Interviewer: The target is the bacterial PTS transporter subunit EIIB: MNNADIAKKILDKVGGKENVFSNVACMTRLRIGIRDDSKVNIDQLKRVAGVLAVVEADTLQVVLGPGKVNKVAEPFAELTGYPLGSADEDDDTISTDIKQANLQELKSMASQNK

The starting antibody Fv is: VH: EVKLQESGPSLVKPSQTLSLTCSVTGDSSSTDLWSWIRQFPGNRLEYMGFVAYNGSTQYNPSLKSRISITRDTSKNQYYLDLNSVTTEDTAVYYCANDGPKYWGQGTTVTVSS VL: DIELTQSPATLSVTPGNSVSISCRASQSLKSRSGRNLLFWYQQKSHESPRLLIKYASGPVSGIPSRFSGSGSGTDFTLSINSVETEDLAVYFCQQTFEDPPTFGGGTKLEIK

Here is the predicted structure of the unmutated complex.
Amino acid sequence: MNNADIAKKILDKVGGKENVFSNVACMTRLRIGIRDDSKVNIDQLKRVAGVLAVVEADTLQVVLGPGKVNKVAEPFAELTGYPLGSADEDDDTISTDIKQANLQELKSMASQNK
Amino acid sequence: EVKLQESGPSLVKPSQTLSLTCSVTGDSSSTDLWSWIRQFPGNRLEYMGFVAYNGSTQYNPSLKSRISITRDTSKNQYYLDLNSVTTEDTAVYYCANDGPKYWGQGTTVTVSS
Amino acid sequence: DIELTQSPATLSVTPGNSVSISCRASQSLKSRSGRNLLFWYQQKSHESPRLLIKYASGPVSGIPSRFSGSGSGTDFTLSINSVETEDLAVYFCQQTFEDPPTFGGGTKLEIK
Repeated sequence: MNNADIAKKILDKVGGKENVFSNVACMTRLRIGIRDDSKVNIDQLKRVAGVLAVVEADTLQVVLGPGKVNKVAEPFAELTGYPLGSADEDDDTISTDIKQANLQELKSMASQNK
Repeated sequence: EVKLQESGPSLVKPSQTLSLTCSVTGDSSSTDLWSWIRQFPGNRLEYMGFVAYNGSTQYNPSLKSRISITRDTSKNQYYLDLNSVTTEDTAVYYCANDGPKYWGQGTTVTVSS
Repeated sequence: DIELTQSPATLSVTPGNSVSISCRASQSLKSRSGRNLLFWYQQKSHESPRLLIKYASGPVSGIPSRFSGSGSGTDFTLSINSVETEDLAVYFCQQTFEDPPTFGGGTKLEIK
């Protein structure tokens, strides 16, 4: 399965283009701003080929690994229409400084909480 | 905070299997990637591969089928097996989480007759 | 595999002066979105590496501002302004543009 197909499947399982307001690629994971959490199918998202884990935090994080993350994130951003990497991010912590999504309560991940 | 500690033999004979353990304390995340990286004499670094919590792995092709990275989630331990070692495998071996974000202290392994 | 070539291999500097370390990639590390997938690490004697610069020029929390990165595509530079004695270390570049991630051969900074 090529990276564009993986990006399409991820987008489908997170509720489609209309449910996304941001996308940022970090060192190993794609961070997605979600409008309506009820439209995200977490269990099916975890089963998309290439997805290694899913983290529900202030953004939805899809773990893809160091070399694959950018290859999937680029076609993902093309599908959503948002520039990739336009928001600040910090792989050392769960980002609290990205423009506030109205959406998720942090259930923490991250080196700070774990 | 997460703390990583490598353990295993410091001396391995050629043709044997090098087996190392990474012990993680301080409450690891089930979503982290767990990597092995080695540093040869002369400072060269090589990313060896990772295991995800779900058991998925990715290996550096240069290690072909000699490498296996596994985990025991109940013990918060991650393992490196490197088969058929030669003196060229002499290095400091690090475990690390994520891409990597946090590194262990490293353990020196010498491969010698 | 993407090869990263660092130069010089060794550098000697008087504290207070500035240095530049070069990293050249065998292919462009610039992604389609314009992001350069190049990172800089510092490794002091008997320690593991630590991240200094992300995405070629991005600052990292907790790293002194005298460390900066520049460059794009295939040519990248780590700059250390007003070097301090604590900066004695080996410096590595790393790419994540393609799997496996690869590292440059390192540049040893010595303090006169």

Designer: All structures and outcomes here are computed predictions, with no binding measured.

Interviewer: Numbering each chain sequentially, take light-chain R to K at position 32, L to Y at 37 and P to V at 101. R32 bonds to target E74 and E78, L37 touches target N70, and P101 touches target P66. How does affinity respond?

Designer: No discernible effect is predicted, so the starting design remains the parent. K32 keeps the E78 salt bridge but loses the E74 bond, while Y37 and V101 keep their predecessors' partners. Preserving charge and packing probably explains the tolerance.

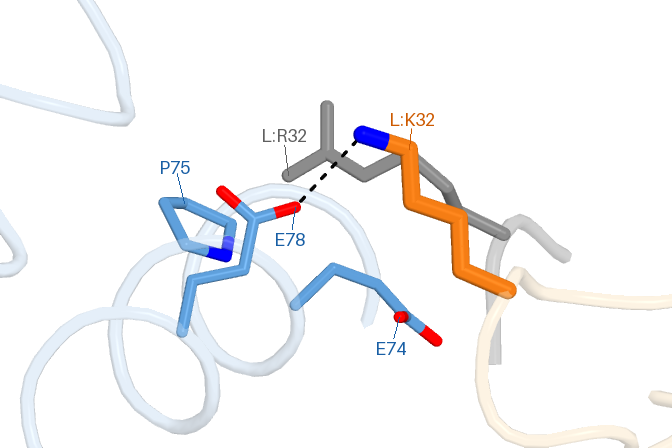
Light-chain R to K at position 32, with the old side chain gray, the new orange, and target E74 and E78 blue. Dashes in these pictures mark polar contacts in a single prediction; the text follows the consensus of the predictions, so the two can differ.

Interviewer: Does heavy-chain S to I at position 56, with light-chain F to Y at 39 and F to V at 97, enhance binding? S56 grazes target L52, F39 touches target M27, and F97's backbone bonds to target K71.

Designer: No, predicted binding falls. I56 rests on L52 and Y39 retains M27, but V97 loses the bond and hardly reaches the target. Losing that ring may be the cost, though it isn't isolated.

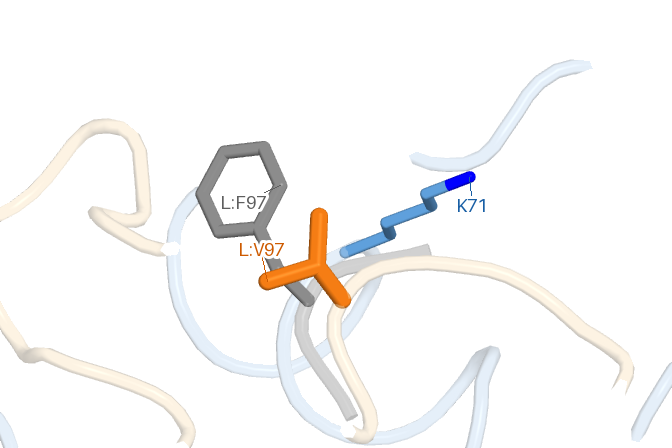
Light-chain F to V at position 97, beside target K71.

Interviewer: How would light-chain R to V at position 35 and P to A at 101 fare? R35 hydrogen-bonds to target A25's backbone, and P101 meets target P66.

Designer: Likely worse than the parent. V35 only skims target S86, and A101 has no stable contact. Both seem too small to reach the former partners.

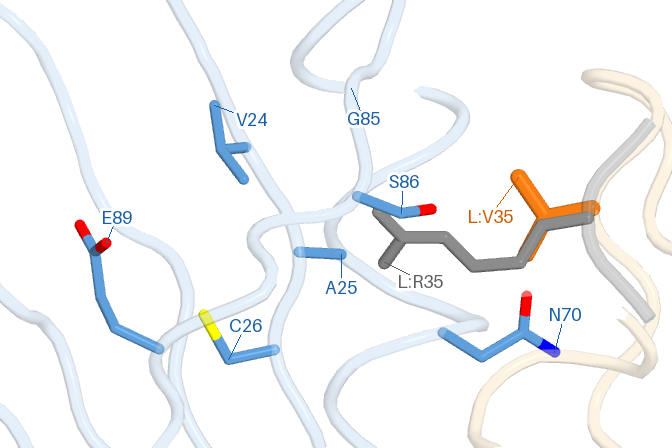
Light-chain R to V at position 35, with target A25 and S86.

Interviewer: Evaluate heavy-chain D to Y at position 98 with light-chain S to R at 33. D98 forms a salt bridge with target R29, and S33's backbone bonds to target E74.

Designer: Predicted affinity drops sharply. The complex is too uncertain to read contacts from. Removing the charge that pairs with R29 is a plausible cause, but so is crowding by either larger side chain.

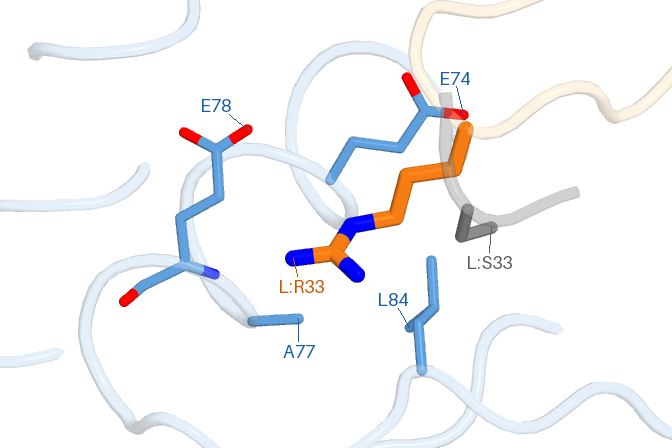
Light-chain S to R at position 33, with target E74 and E78.

Interviewer: Does heavy-chain G to T at position 26 help, with light-chain R to L at 32 and F to Q at 97? G26 has no lasting contact, R32 bonds to target E74 and E78, and F97 to target K71.

Designer: No, it reduces modelled binding. T26 remains unengaged. L32 keeps the backbone bond to E74 but cannot pair with E78's charge, and Q97 only brushes K71. Either light-chain loss could be responsible.

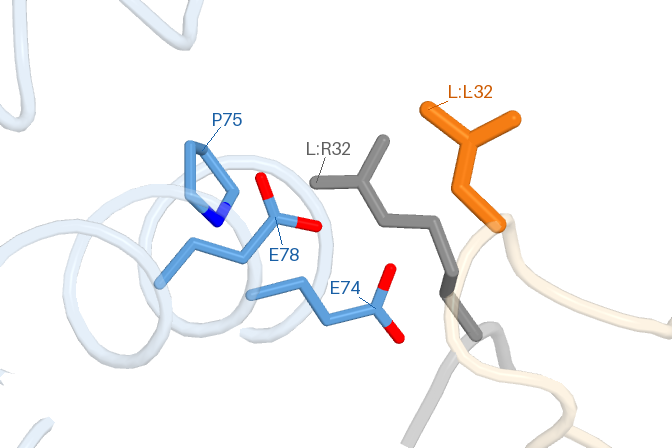
Light-chain R to L at position 32, with target E74 and E78.

Interviewer: Suppose the binder carries heavy-chain K to N at position 101, plus light-chain T to V at 96 and D to N at 99. K101 grazes target D91, T96 touches target P66, and D99 bonds to target G67's backbone.

Designer: It is expected to fare far worse. Neither asparagine holds a contact, V96 scarcely meets P66, and light-chain F97 loses its bond to target K71. Even substitutions of similar size may unsettle this light-chain loop.

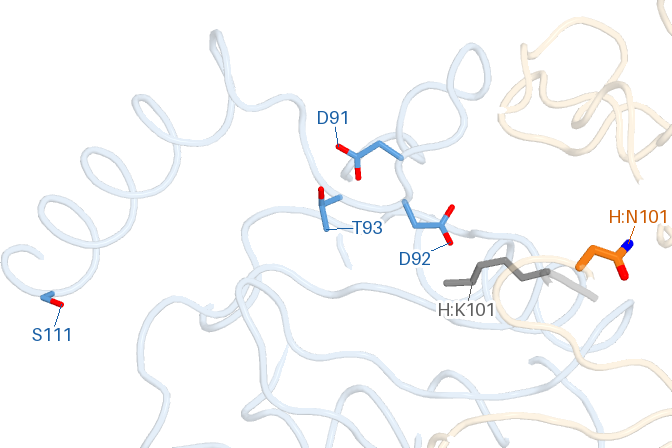
Heavy-chain K to N at position 101, with target D91 and D92.

Interviewer: What is the effect of heavy-chain G to L at position 99 with light-chain R to Y at 32? G99 lightly touches target M27, T28 and P66, while R32 holds target E74 and E78.

Designer: Computed affinity decreases greatly. L99 presses against glycine's three neighbours and Y32 lies on target E74 and L84, but the binder shifts. The salt bridges to target R29 and E78 disappear, along with hydrogen bonds to E74. The added bulk apparently displaces more valuable polar contacts.

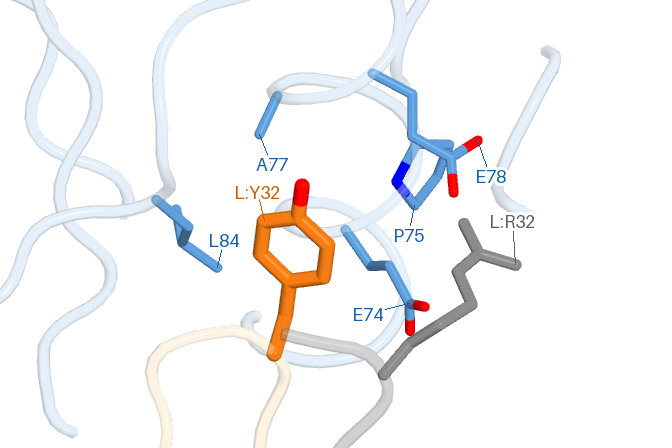
Light-chain R to Y at position 32, with target E74, E78 and L84.

Interviewer: Does heavy-chain G to L at position 99 enhance binding alongside heavy-chain F to P at 50 and light-chain P to D at 101? F50 and P101 both touch target P66, and F50 also covers target L52.

Designer: No, predicted binding is much weaker, with no reliable placement. Proline may distort the binder's strand, aspartate brings charge to a nonpolar contact, and leucine may again crowd the interface.

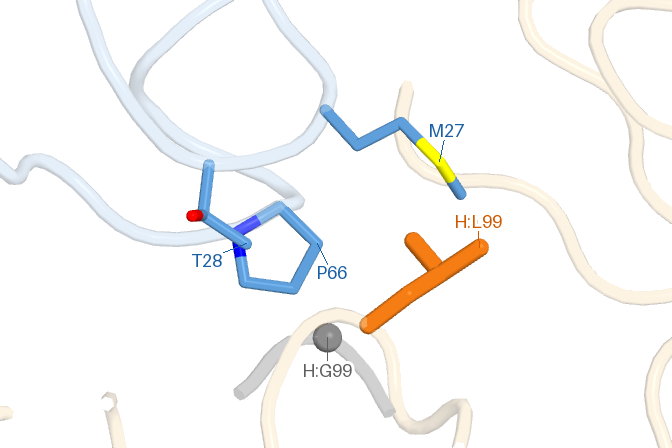
Heavy-chain G to L at position 99, with target M27, T28 and P66.

Interviewer: How would heavy-chain D to Y at position 32 fare with light-chain L to Y at 37 and F to W at 97? D32 hardly reaches target R29, L37 touches target N70, and F97 bonds to target K71.

Designer: Likely better, and this variant becomes the parent. Y32 spreads over target R29, A53, V55 and V63, taking over some contacts from heavy-chain T31. Y37 adds a hydrogen bond to target E74, and W97 lies along target N70, K71 and E74. Broad rings seem to suit both patches, although Y37 appeared earlier without a net gain.

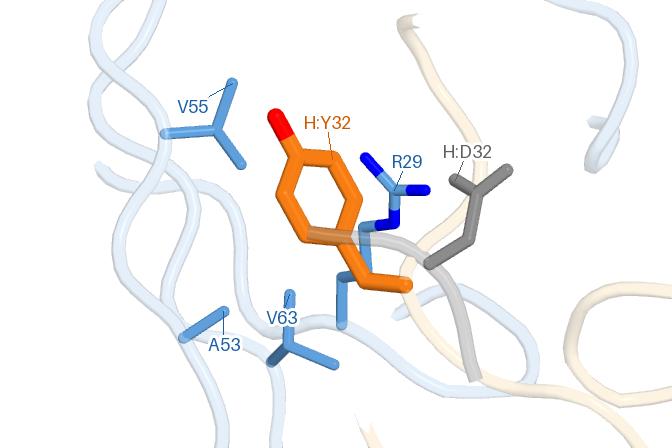
Heavy-chain D to Y at position 32, with target R29, A53, V55 and V63.

Interviewer: Evaluate heavy-chain Y to A at position 32 and L to F at 33, with light-chain S to Q at 31. Y32 covers that patch, L33 touches target T28 and V63, and S31 bonds to target E74.

Designer: Predicted affinity decreases. A32 keeps only V63. F33 adds target G65 and P66, while Q31 bonds to target N70's backbone instead. Those gains probably cannot replace the tyrosine's coverage.

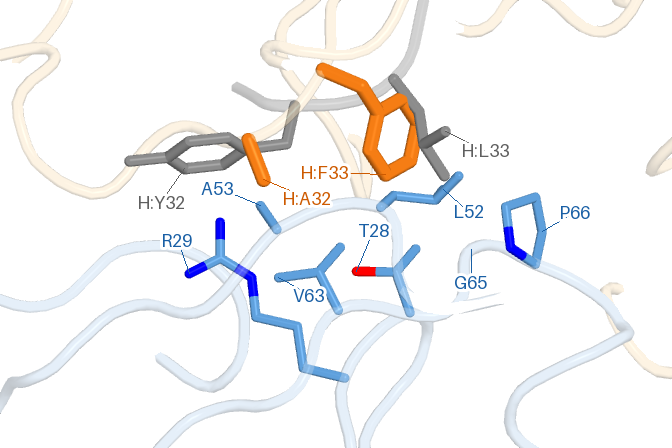
Heavy-chain Y to A at position 32 and L to F at 33, with target T28, V63 and P66.

Interviewer: Does heavy-chain F to Y at position 50 with light-chain S to M at 33 enhance binding? F50 touches target L52 and P66, and S33 bonds to target E74.

Designer: No, modelled binding is essentially unaltered, and the parent stays. Y50 keeps both partners, while M33 trades the hydrogen bond for packing against target E74 and L84, perhaps an even exchange.

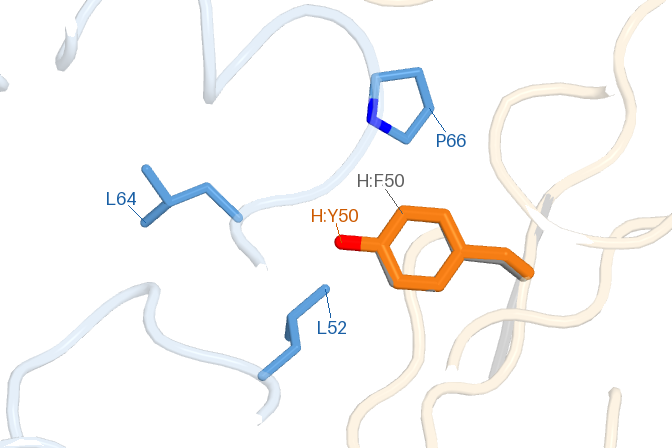
Heavy-chain F to Y at position 50 near target L52 and P66, with the old binder overlaid on the new pose.

Interviewer: Were the binder to carry light-chain S to A at position 31 and E to Y at 98, how would it fare? S31 bonds to target E74, and E98 forms a salt bridge with target K71.

Designer: Likely better, so both carry forward. A31 still rests against E74 without the hydrogen bond, and Y98 has no persistent partner. The contacts don't explain this gain.

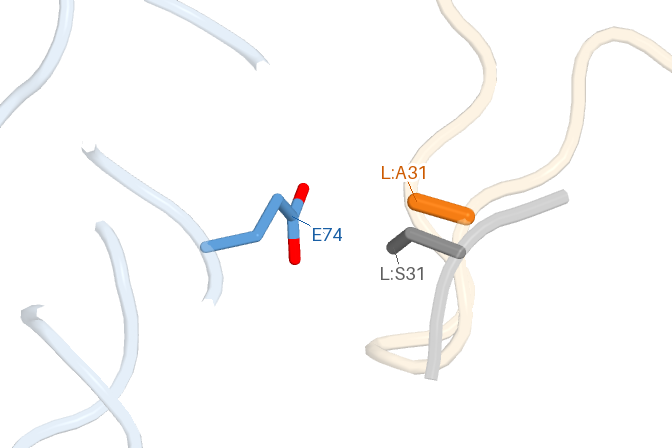
Light-chain S to A at position 31, beside target E74.

Interviewer: Assess heavy-chain Y to L at position 32 with light-chain S to K at 33. Y32 now covers target A53, V55 and V63, and S33 bonds to target E74.

Designer: Affinity is predicted to decrease. L32 retains only A53, and K33 gives up the bond, touching target E78 without a salt bridge. Hydrophobicity alone seems a poor replacement for the ring's reach.

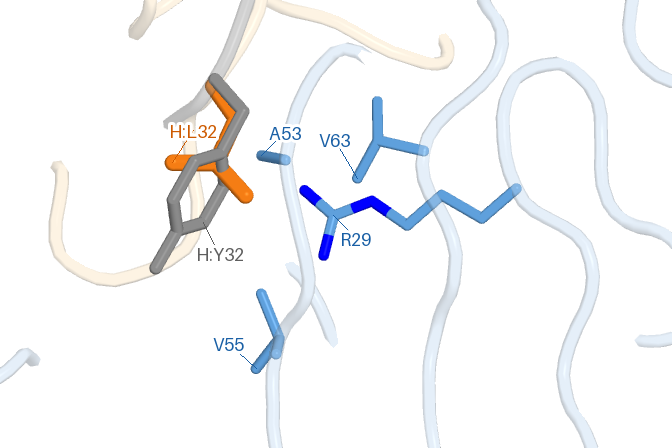
Heavy-chain Y to L at position 32, with target A53, V55 and V63.

Interviewer: Is binding enhanced by light-chain R to G at position 32, W to K at 97 and P to V at 101? R32 pairs with target E78, W97 covers target N70, K71 and E74, and P101 now just grazes target P66.

Designer: No, computed binding weakens and the binder moves. V101 meets P66, but G32 offers only a backbone bond to E74, and K97 makes only faint contact. Losing the salt bridge and the ring probably outweighs the new packing.

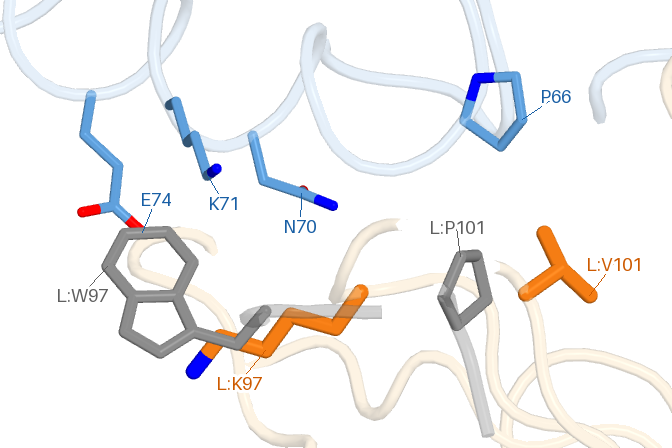
Light-chain W to K at position 97 and P to V at 101, with target P66, N70, K71 and E74.

Interviewer: How would light-chain S to A at position 33 and S to G at 61 compare? S33 bonds to target E74, and S61 skims target D88.

Designer: Likely on par with the parent, which is kept. A33 loses the hydrogen bond, while G61's backbone gains one to D88. These may cancel, or neither may matter much.

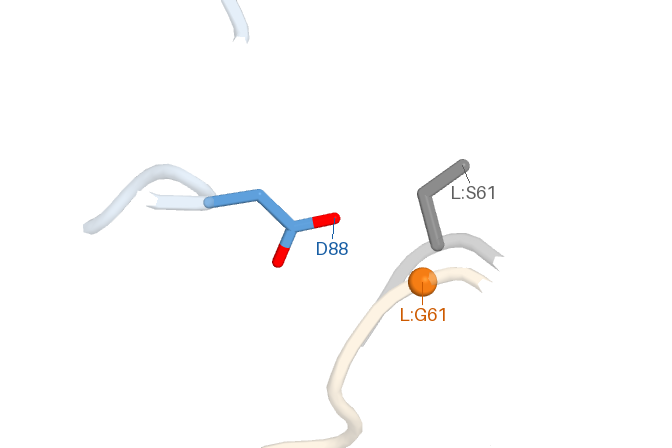
Light-chain S to G at position 61, beside target D88.

Interviewer: Evaluate heavy-chain S to E at position 56 with light-chain P to V at 101. The old residues only brush target L52 and P66, respectively.

Designer: Predicted affinity increases, making this the parent. E56 settles against L52, presumably through its methylene groups, and V101 against P66. Closer packing may explain it, but neither substitution is isolated, and earlier variants with V101 did not improve.

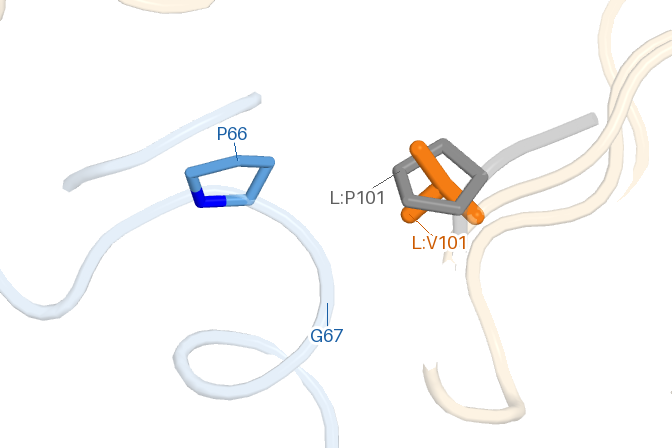
Light-chain P to V at position 101, with target P66 and G67.

Interviewer: Which design is best overall?

Designer: This last variant, predicted to bind far better than the start. It carries heavy-chain Y32 and E56, and light-chain A31, Y37, W97, Y98 and V101: VH: EVKLQESGPSLVKPSQTLSLTCSVTGDSSSTYLWSWIRQFPGNRLEYMGFVAYNGETQYNPSLKSRISITRDTSKNQYYLDLNSVTTEDTAVYYCANDGPKYWGQGTTVTVSS VL: DIELTQSPATLSVTPGNSVSISCRASQSLKARSGRNYLFWYQQKSHESPRLLIKYASGPVSGIPSRFSGSGSGTDFTLSINSVETEDLAVYFCQQTWYDPVTFGGGTKLEIK

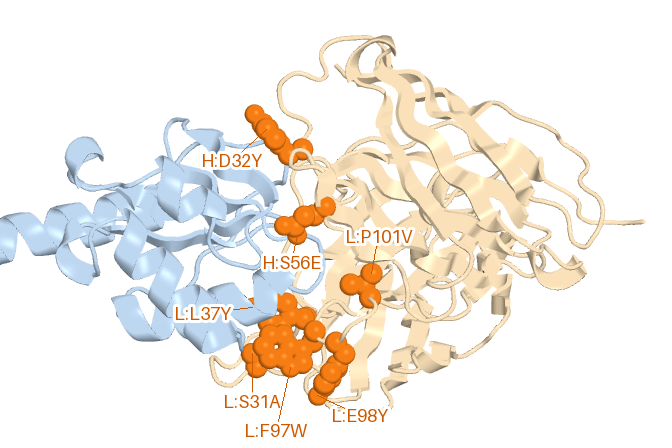
The final complex, with the target pale blue, the binder pale orange and the substituted side chains as orange spheres.

Interviewer: What does this target want from a binder?

Designer: The predictions favor broad aromatic side chains on two patches: heavy-chain Y32 over target A53, V55 and V63, and light-chain W97 and Y37 along the target helix bearing N70 and E74. Around target L52 and P66, they favor close packing from heavy-chain F50 and E56 and light-chain V101, with tyrosine tolerated in place of F50. They also favor complementary charges, with heavy-chain D98 facing target R29, and arginine or lysine at light-chain 32 facing target E78. The hydrogen bonds from light-chain serines to target E74 look more dispensable.

They disfavor removing those salt bridges, replacing the rings at heavy-chain 32 or light-chain 97 with nonaromatic residues, shortening light-chain R35, and adding bulk at heavy-chain G99. Since every variant combines substitutions, each of these preferences is an inference.